The nanobody in this run covers a surface of an mRNA interferase from Lactobacillaceae that is built mostly from strands and loops, with a tryptophan and several hydrophobic side chains lying between acidic and basic ones. Every structure described here is a computed model, and every gain, loss or tie is likewise an estimate from computation.

Target sequence: MAMYAKQGQIGWMNLSPTVGHEQGRRRPVLIVSNNYFNQHNGGMVKVVPITTNEKEFPLHIELPDDLPIEGKVLLEHERSIDIVSRKFEVICEVPDDYMKKIVHLMKLTY

Starting nanobody: QVQLQESGGGLVQAGGSLRLSCAAAGRTLNDYLIGWFRQAPGKEREFVGTMNFRRGSTYYADSVKGRFIISRDNAKNTVYLQMNSLKPEDTAVYYCAAGPIRGTSRSDWQYWGQGTQVTVSS

This is the structural model for those sequences.
């Protein structure tokens, strides 16, 4: 299966601790790592999960309302994930201005 | 449970147009993300585009952007794929699928149609 990941893509991914348990935790994620990183780390990318929980928190950022999928990105839950073994399936892509906002906010935590 | 049925496939000349339908029975599609996929012989299944049925928001793969349009008819519980400026490389079996709109811990394409053949002759 040919997979590619670009910064700004949203897709479904298996977040289960063990790769052999695919029925576990498939959930939507946003690819936040830049394309240079994505291309040069053997299939590793950095993602943040997407949820519909209503909890208020400064790093829980609403998705744009013109996207097919709904929810908030959880910036404090960034993970490095192997895109091939976790079976990333693209759904849509966030606008560039939204992605710049996300990167800016993530930089405030470093 | 949702049962999906594609229709509208056929043979068309390059440069022509075709509209596929994906009709649903069982439940309203209002709670679902609807995806269109295609698979040519000997190739892996390819993402074509997606629509949030309730909201109407869409997203398209680069290979079809500007040529294909996803629309819906809420009253008929049906999603359409209008395919314009067709090329021989668009030849494939086309599938629709339904999955959850909201970010839950169990997100996947849950329901699939049987597929409809589109053949584009040069």
């Amino acid at each position: 299966m040919a997979m590619y990941a670009k910064q700004g893509q949203i897709g479904w991914m298996n977040l289960s601790p063990t790769v052999g348990h695919e029925q576990g935790r498939r959930r939507p994620v946003l690819i936040v790592s830049n394309n240079y990183f994505n291309q040069h780390n053997g299939g590793m990318v950095k993602v943040v999960p997407i949820t519909t929980n209503e909890k208020e928190f400064p790093l829980h950022i609403e998705l744009p309302d013109d996207l097919p999928i709904e929810g908030k990105v959880l910036l404090e839950h960034e993970r490095s994930i192997d895109i091939v073994s976790r079976k990333f399936e693209v759904i849509c892509e966030v606008p560039d201005d939204y992605m710049k906002k996300i990167v800016h906010l993530m930089k405030l935590t470093y | 449970q949702v049962q999906l049925q594609e229709s509208g496939g056929g043979l068309v000349q390059a440069g022509g147009s075709l509209r596929l339908s994906c009709a649903a029975a069982g439940r309203t599609l209002n709670d679902y993300l609807i995806g269109w996929f295609r698979q040519a012989p000997g190739k892996e299944r390819e993402f074509v585009g997606t629509m949030n049925f309730r909201r109407g928001s869409t997203y398209y793969a680069d290979s079809v952007k500007g040529r294909f349009i996803i629309s819906r008819d809420n009253a008929k519980n049906t999603v359409y794929l209008q395919m314009n400026s067709l090329k021989p490389e668009d030849t494939a079996v086309y599938y629709c699928a339904a999955g959850p709109i909201r970010g839950t811990s169990r997100s996947d394409w849950q329901y699939w149609g049987q597929g409809t053949q589109v053949t584009v002759s040069s």

Numbering runs sequentially along each chain, without an antibody scheme. In the starting model, CDR2 lies along the target's D65–E70 loop and I91–E93 strand, while CDR3 reaches target W12, R26, R27, T52 and E70. All mutations are in the binder, and each round is compared with the template, the best design up to that point.

Round 1 is N52Y in CDR2, where the asparagine rests on target P68 and hydrogen-bonds to its backbone. The variant scores far below the template. No reliable binding pose emerges, so there are no new contacts to read. A tyrosine ring is probably too large for a spot where a short amide reaches the target's main chain.

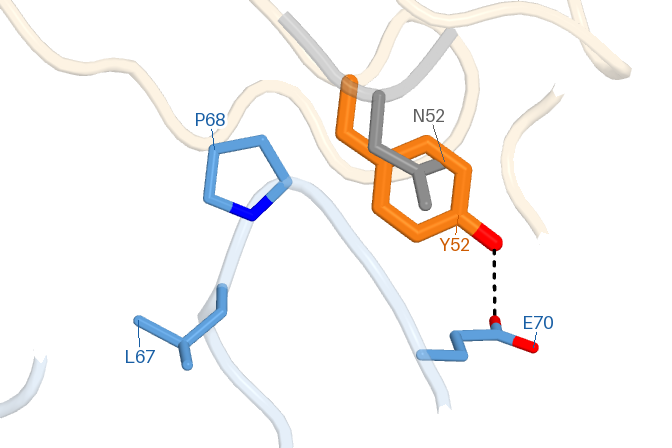
N52Y beside target L67, P68 and E70, with the old side chain in gray, the new one in orange and target residues in blue. Each close-up shows one of several predicted models, with close polar atoms joined by dashes; some don't hold up in repeat predictions, and the text doesn't count them.

Round 2 tries S57R, also in CDR2. The serine hydrogen-bonds to the backbone of target D66 and lies against L67 and P68. This scores below the template. Arginine touches target D66 and L67 but makes neither the hydrogen bond nor a salt bridge, and binder R55 loses its packing on target D65 and E70. A salt bridge appears elsewhere, from binder R45 to target E89, but the long side chain seems to unsettle the fit of CDR2.

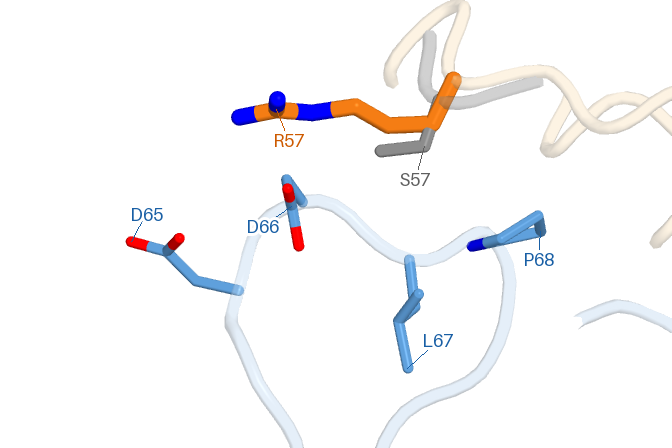
S57R with target D65, D66, L67 and P68.

In round 3, L33F replaces a CDR1 leucine that sits against target W12 and P68. The result scores far below the template, and the complex cannot be modelled with confidence. Both residues are hydrophobic, so the likelier problem is the size and rigidity of the ring.

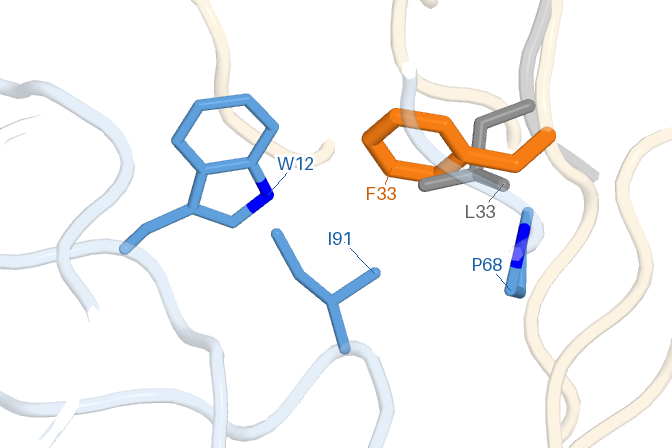
L33F among target W12, P68 and I91.

Round 4 combines S57T/S107H/D108Y. Binder S57 lies on the target's D66–P68 stretch. In CDR3, S107 touches target W12 and R27 and pairs backbone to backbone with R26, while D108 forms a salt bridge with target R26 and sits near the like-charged E89. The combination scores far below the template. Again there is no dependable pose. All three side chains grow, so crowding is plausible, but none can be singled out.

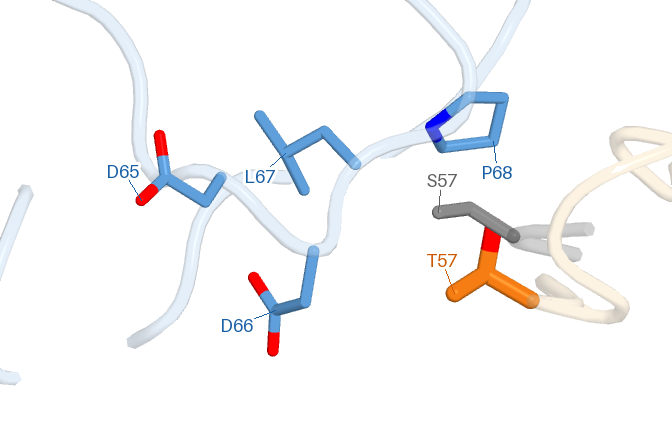
S57T next to target D65, D66, L67 and P68.

Round 5 is R54S/R102K/S107D. Both arginines form salt bridges with target E70, R102 also touches target T52, and S107 lies by target W12, R26 and R27. The variant scores below the template. S54 has no stable partner, K102 only grazes target T52, and D107 only grazes target W12 and R26, although binder D108 gains contact with W12. The lost salt bridges and the lost backbone pairing could each contribute.

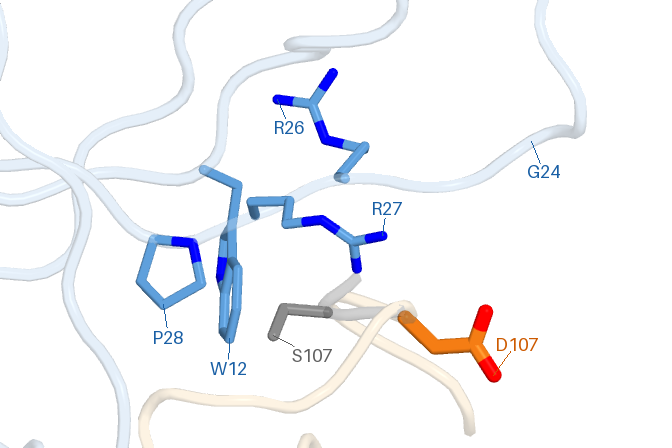
S107D with target W12, G24, R26, R27 and P28.

Round 6 makes W109F, at a CDR3 tryptophan that packs against target W12. It scores far below the template. Phenylalanine still meets target W12, and the bridge from binder R45 to target E89 appears, so the contacts do not account for the drop. The smaller, wholly nonpolar ring may fill the site less well or give CDR3 less support.

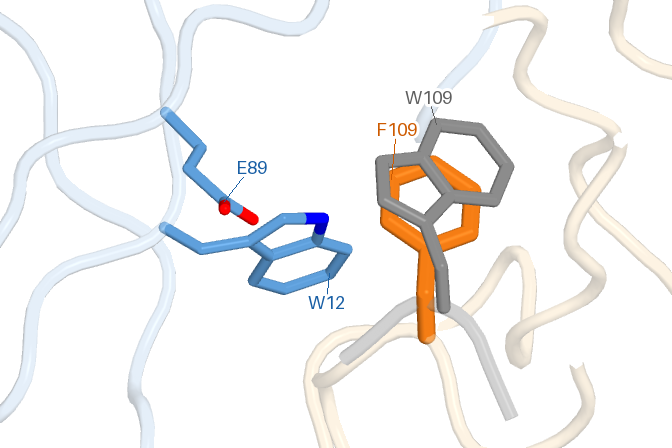
W109F near target W12 and E89.

Round 7 tests S107T alone, adding a methyl group to the serine that touches target W12 and R27 and pairs with the R26 backbone. The design scores below the template. Threonine makes only glancing contact with target W12 and R26, and the pairing is gone. Binder S57 and G103 pick up hydrogen bonds to the backbones of target L67 and E70, while S57 leaves P68. A branched side chain at 107 apparently keeps the two main chains apart.

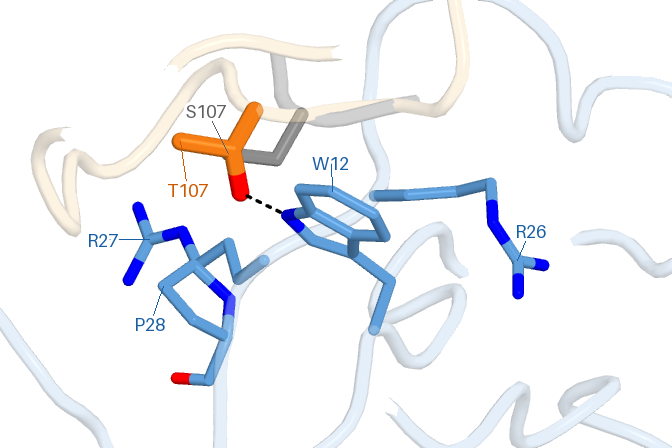
S107T with target W12, R26, R27 and P28.

Round 8 is I101A, at a CDR3 isoleucine that leans on target E70. This scores above the template and replaces it. A101 forms a backbone-to-backbone hydrogen bond with target E70, binder N52 gains a hydrogen bond to that glutamate, and binder R102 now packs against it. Removing a bulky hydrophobic group from beside the charge likely lets polar partners move closer.

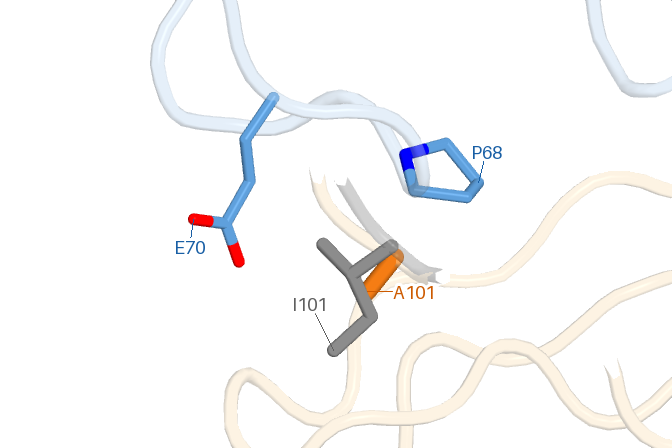
I101A beside target P68 and E70.

Round 9 adds Y59F/G103P/W109Y. Y59 lies along target I91, C92 and E93 and hydrogen-bonds to E93. G103 makes backbone hydrogen bonds with target T52 and E70, and W109 rests on target W12. The trio scores above the template, and all three mutations are carried forward.

F59 gives up the hydrogen bond and covers target P68, C92 and E93. P103 loses the bond to target E70, keeps its hold on T52, and adds packing against P28 and I69; proline may also stiffen the loop. Y109 stays on target W12, touches E89 and hydrogen-bonds to the V90 backbone. Elsewhere, binder R45 bridges to target E89, S57 moves its hydrogen bond from target D66 to L67, and both L33 and S57 leave target P68. This round alone cannot divide the credit.

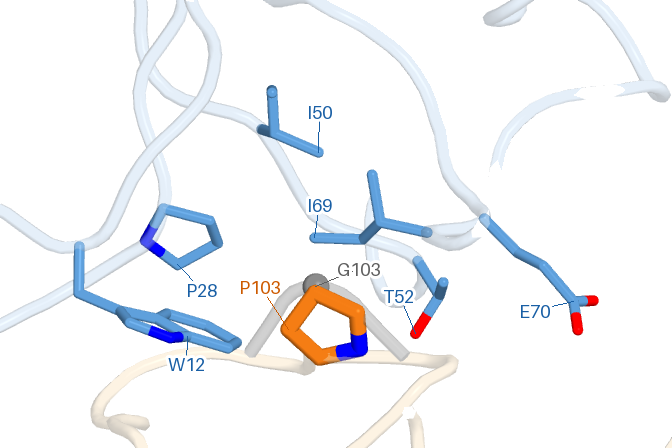
G103P among target W12, P28, I50, T52, I69 and E70.

Round 10 tries R54K, where the arginine forms a salt bridge with target E70. It scores level with the template, which stays. Lysine finds no lasting contact, and binder R102 loses a backbone hydrogen bond to target T52. The bridge from 54 looks dispensable, perhaps because binder R55 and R102 also pair with E70.

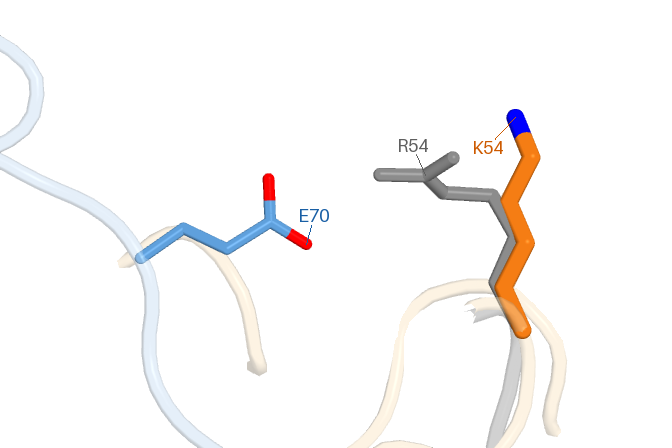
R54K and target E70.

In round 11, D108Q replaces the aspartate that now touches target W12 and R26 and bridges to R26. The two designs score about the same, and the template is kept. Glutamine still lies against target R26, without the bridge or the W12 contact, and binder R102 again loses its bond to target T52. This charge pair seems to add little, as is common when water can compete for both partners.

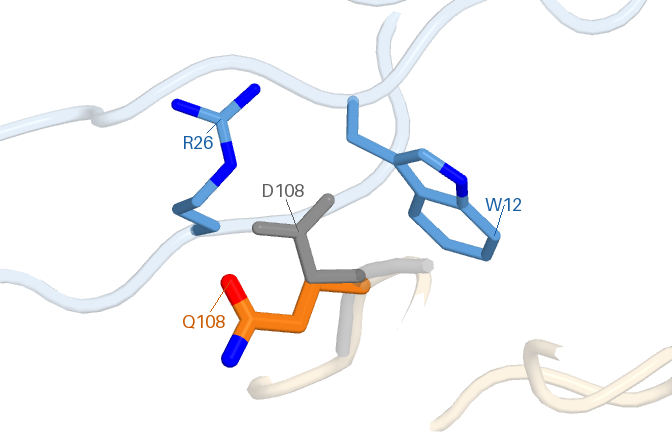
D108Q with target W12 and R26.

Round 12 is the reversion Y109W, removing the tyrosine that touches target W12 and E89 and bonds to the V90 backbone. It scores below the template. Tryptophan keeps only the W12 contact, binder D108 ends up near the like charge of target E89, and binder L33 shifts from target W12 to P68. This isolates one part of round 9: tyrosine is preferred in this background. Its hydroxyl is the likely reason, consistent with the poor showing of phenylalanine.

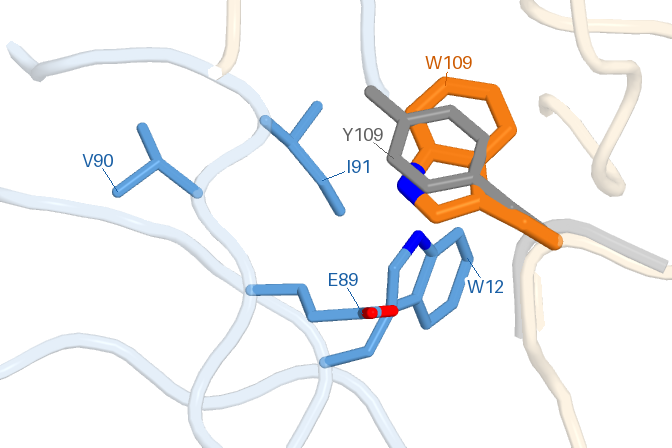
Y109W among target W12, E89, V90 and I91.

Round 13 introduces T50W in CDR2. The threonine touches target P68 and I91 and hydrogen-bonds to the I91 backbone. The variant scores far below the template. Tryptophan reaches target W12, P68 and I91 and bonds to the V90 backbone instead, but binder L33 loses target W12 and binder F47 loses target I91. The large ring appears to win its contacts by displacing neighbours that already fit.

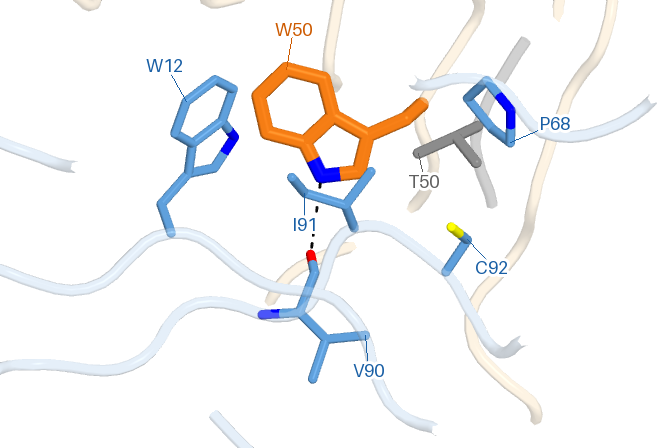
T50W with target W12, P68, V90, I91 and C92.

Round 14 combines F59Y/R106D/D108V. F59 covers target P68, C92 and E93, R106 lies against target R25 despite their shared charge, and D108 touches target W12 and bridges to R26. Together they score below the template. Y59 keeps the same contacts without recovering the hydrogen bond to target E93. D106 has no steady partner, so reversing the charge yields no bridge to target R25. V108 packs on target W12 and R26 and pairs with the R26 backbone. Binder R55 and S57 also lose packing on target D65 and D66, and the cost cannot be assigned to one mutation.

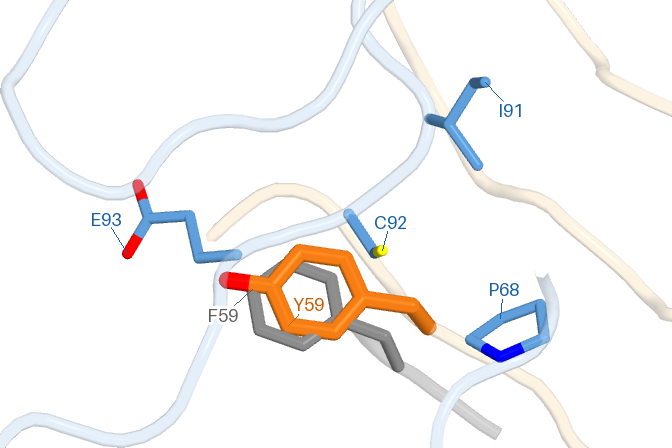
F59Y beside target P68, I91, C92 and E93.

Round 15 is P100E, at a CDR3 proline that sits on target W12. This one scores below the template. Glutamate makes no sustained contact, and the loop adjusts: binder Q110 reaches target W12, P103 gains target I50 and T51, and R102 loses its bond to target T52. Proline probably supplies both a nonpolar face for the indole and a restraint on loop shape.

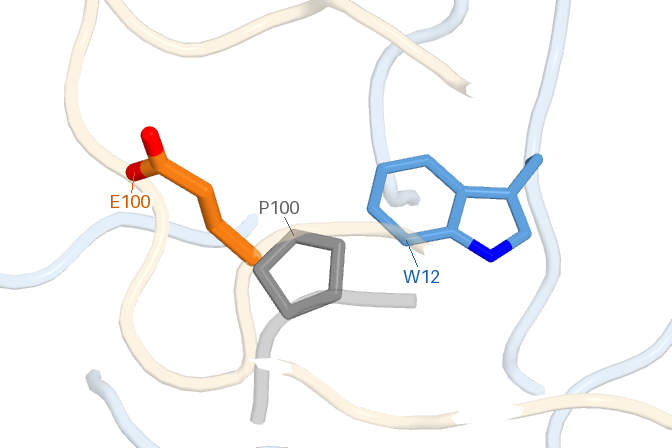
P100E and target W12.

Round 16 makes S107G. In the template, this serine touches target W12 and pairs with the R26 backbone. The variant scores above the template and takes its place. Glycine keeps the pairing and gives up the W12 contact, so the gain comes with no new interaction. Taken with the threonine result, this suggests that space is tight here, or that the loop benefits from backbone angles that glycine adopts easily.

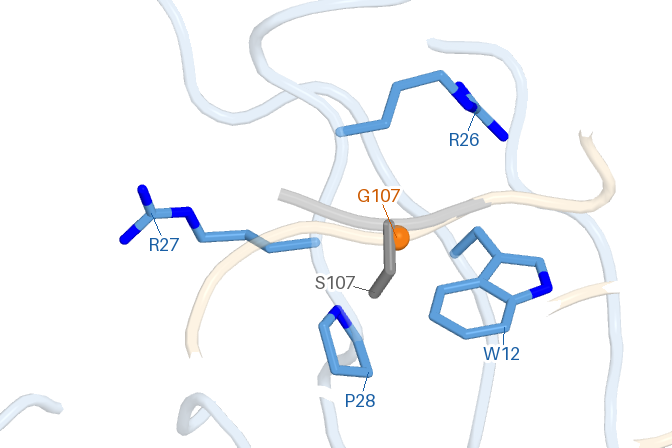
S107G with target W12, R26, R27 and P28.

Round 17 tries F59N/D108I/Y109H. F59 lies on target P68, C92 and E93, D108 on target W12 and R26, and Y109 on target W12 and E89 with its bond to V90. The set scores far below the template. N59 retains target P68 and C92 and bonds to the E93 backbone, while I108 packs on target W12 and R26 and pairs with the R26 backbone. H109 leaves its site and merely brushes target Q23, G24 and R25, as binder Q110 moves onto target W12 and R26 and P100 loses W12. The displacement at 109 is a plausible cause, though it is not isolated.

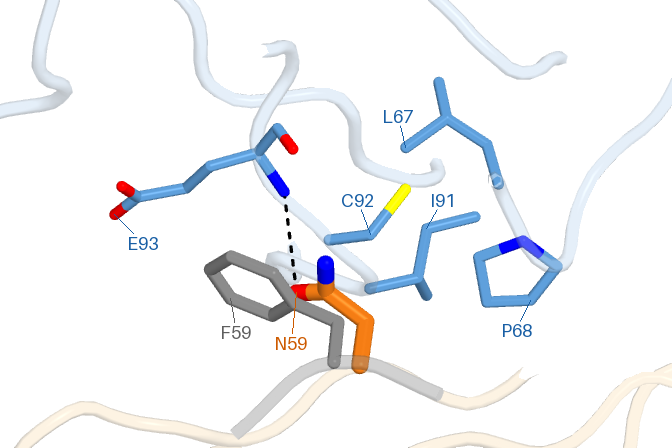
F59N among target L67, P68, I91, C92 and E93.

Round 18 is S105N, at a CDR3 serine in faint contact with target R27, P28 and T51. It scores on a par with the template, which is retained. Asparagine is just as loosely engaged, near target R26, R27, T51 and N53, so this side chain probably contributes little.

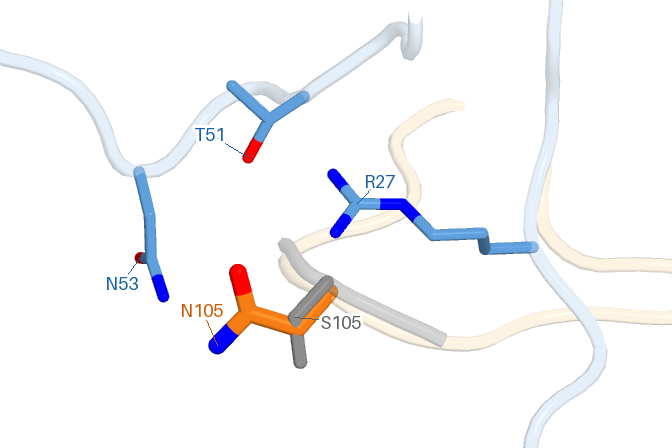
S105N near target R27, T51 and N53.

The best design overall is the template from round 16, carrying Y59F/I101A/G103P/S107G/W109Y. It scores far above the starting nanobody, and its interface is predicted with confidence.

Final nanobody: QVQLQESGGGLVQAGGSLRLSCAAAGRTLNDYLIGWFRQAPGKEREFVGTMNFRRGSTFYADSVKGRFIISRDNAKNTVYLQMNSLKPEDTAVYYCAAGPARPTSRGDYQYWGQGTQVTVSS

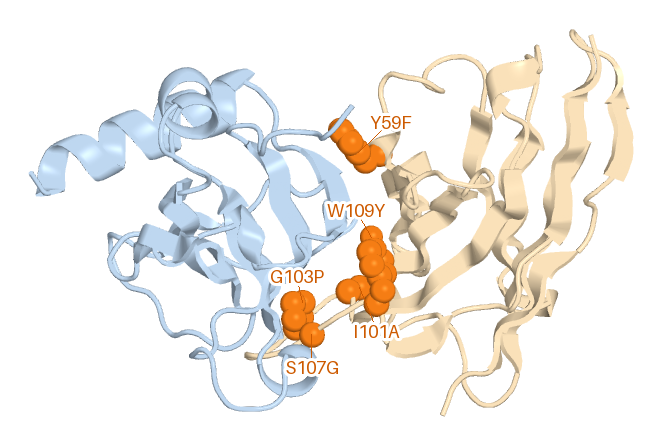
The final complex, with the target in pale blue, the binder in pale orange and the side chains that differ from the start as orange spheres.

For this target, the predictions favor close-fitting cover of the patch formed by W12, P68, I69, V90 and I91. Binder L33, F47, T50 and P100 provide it, along with F59 and P103, whose separate contributions are unresolved. At binder position 109, tyrosine is the favored ring, packing on target W12 while bonding to the V90 backbone.

The models also favor small residues where the binder meets the target's main chain: alanine at 101 by target E70, glycine at 107 by target R26, and the short polar N52 and S57 along the target's D65–E70 loop. Binder R55 and R102 pair with target E70, whereas the salt bridges from 54 and 108 can each be lost with little predicted effect, and 105 tolerates asparagine. The changes to avoid, by these estimates, are large rings at 33, 50 and 52, arginine at 57, glutamate at 100, added bulk at 107 and phenylalanine at 109.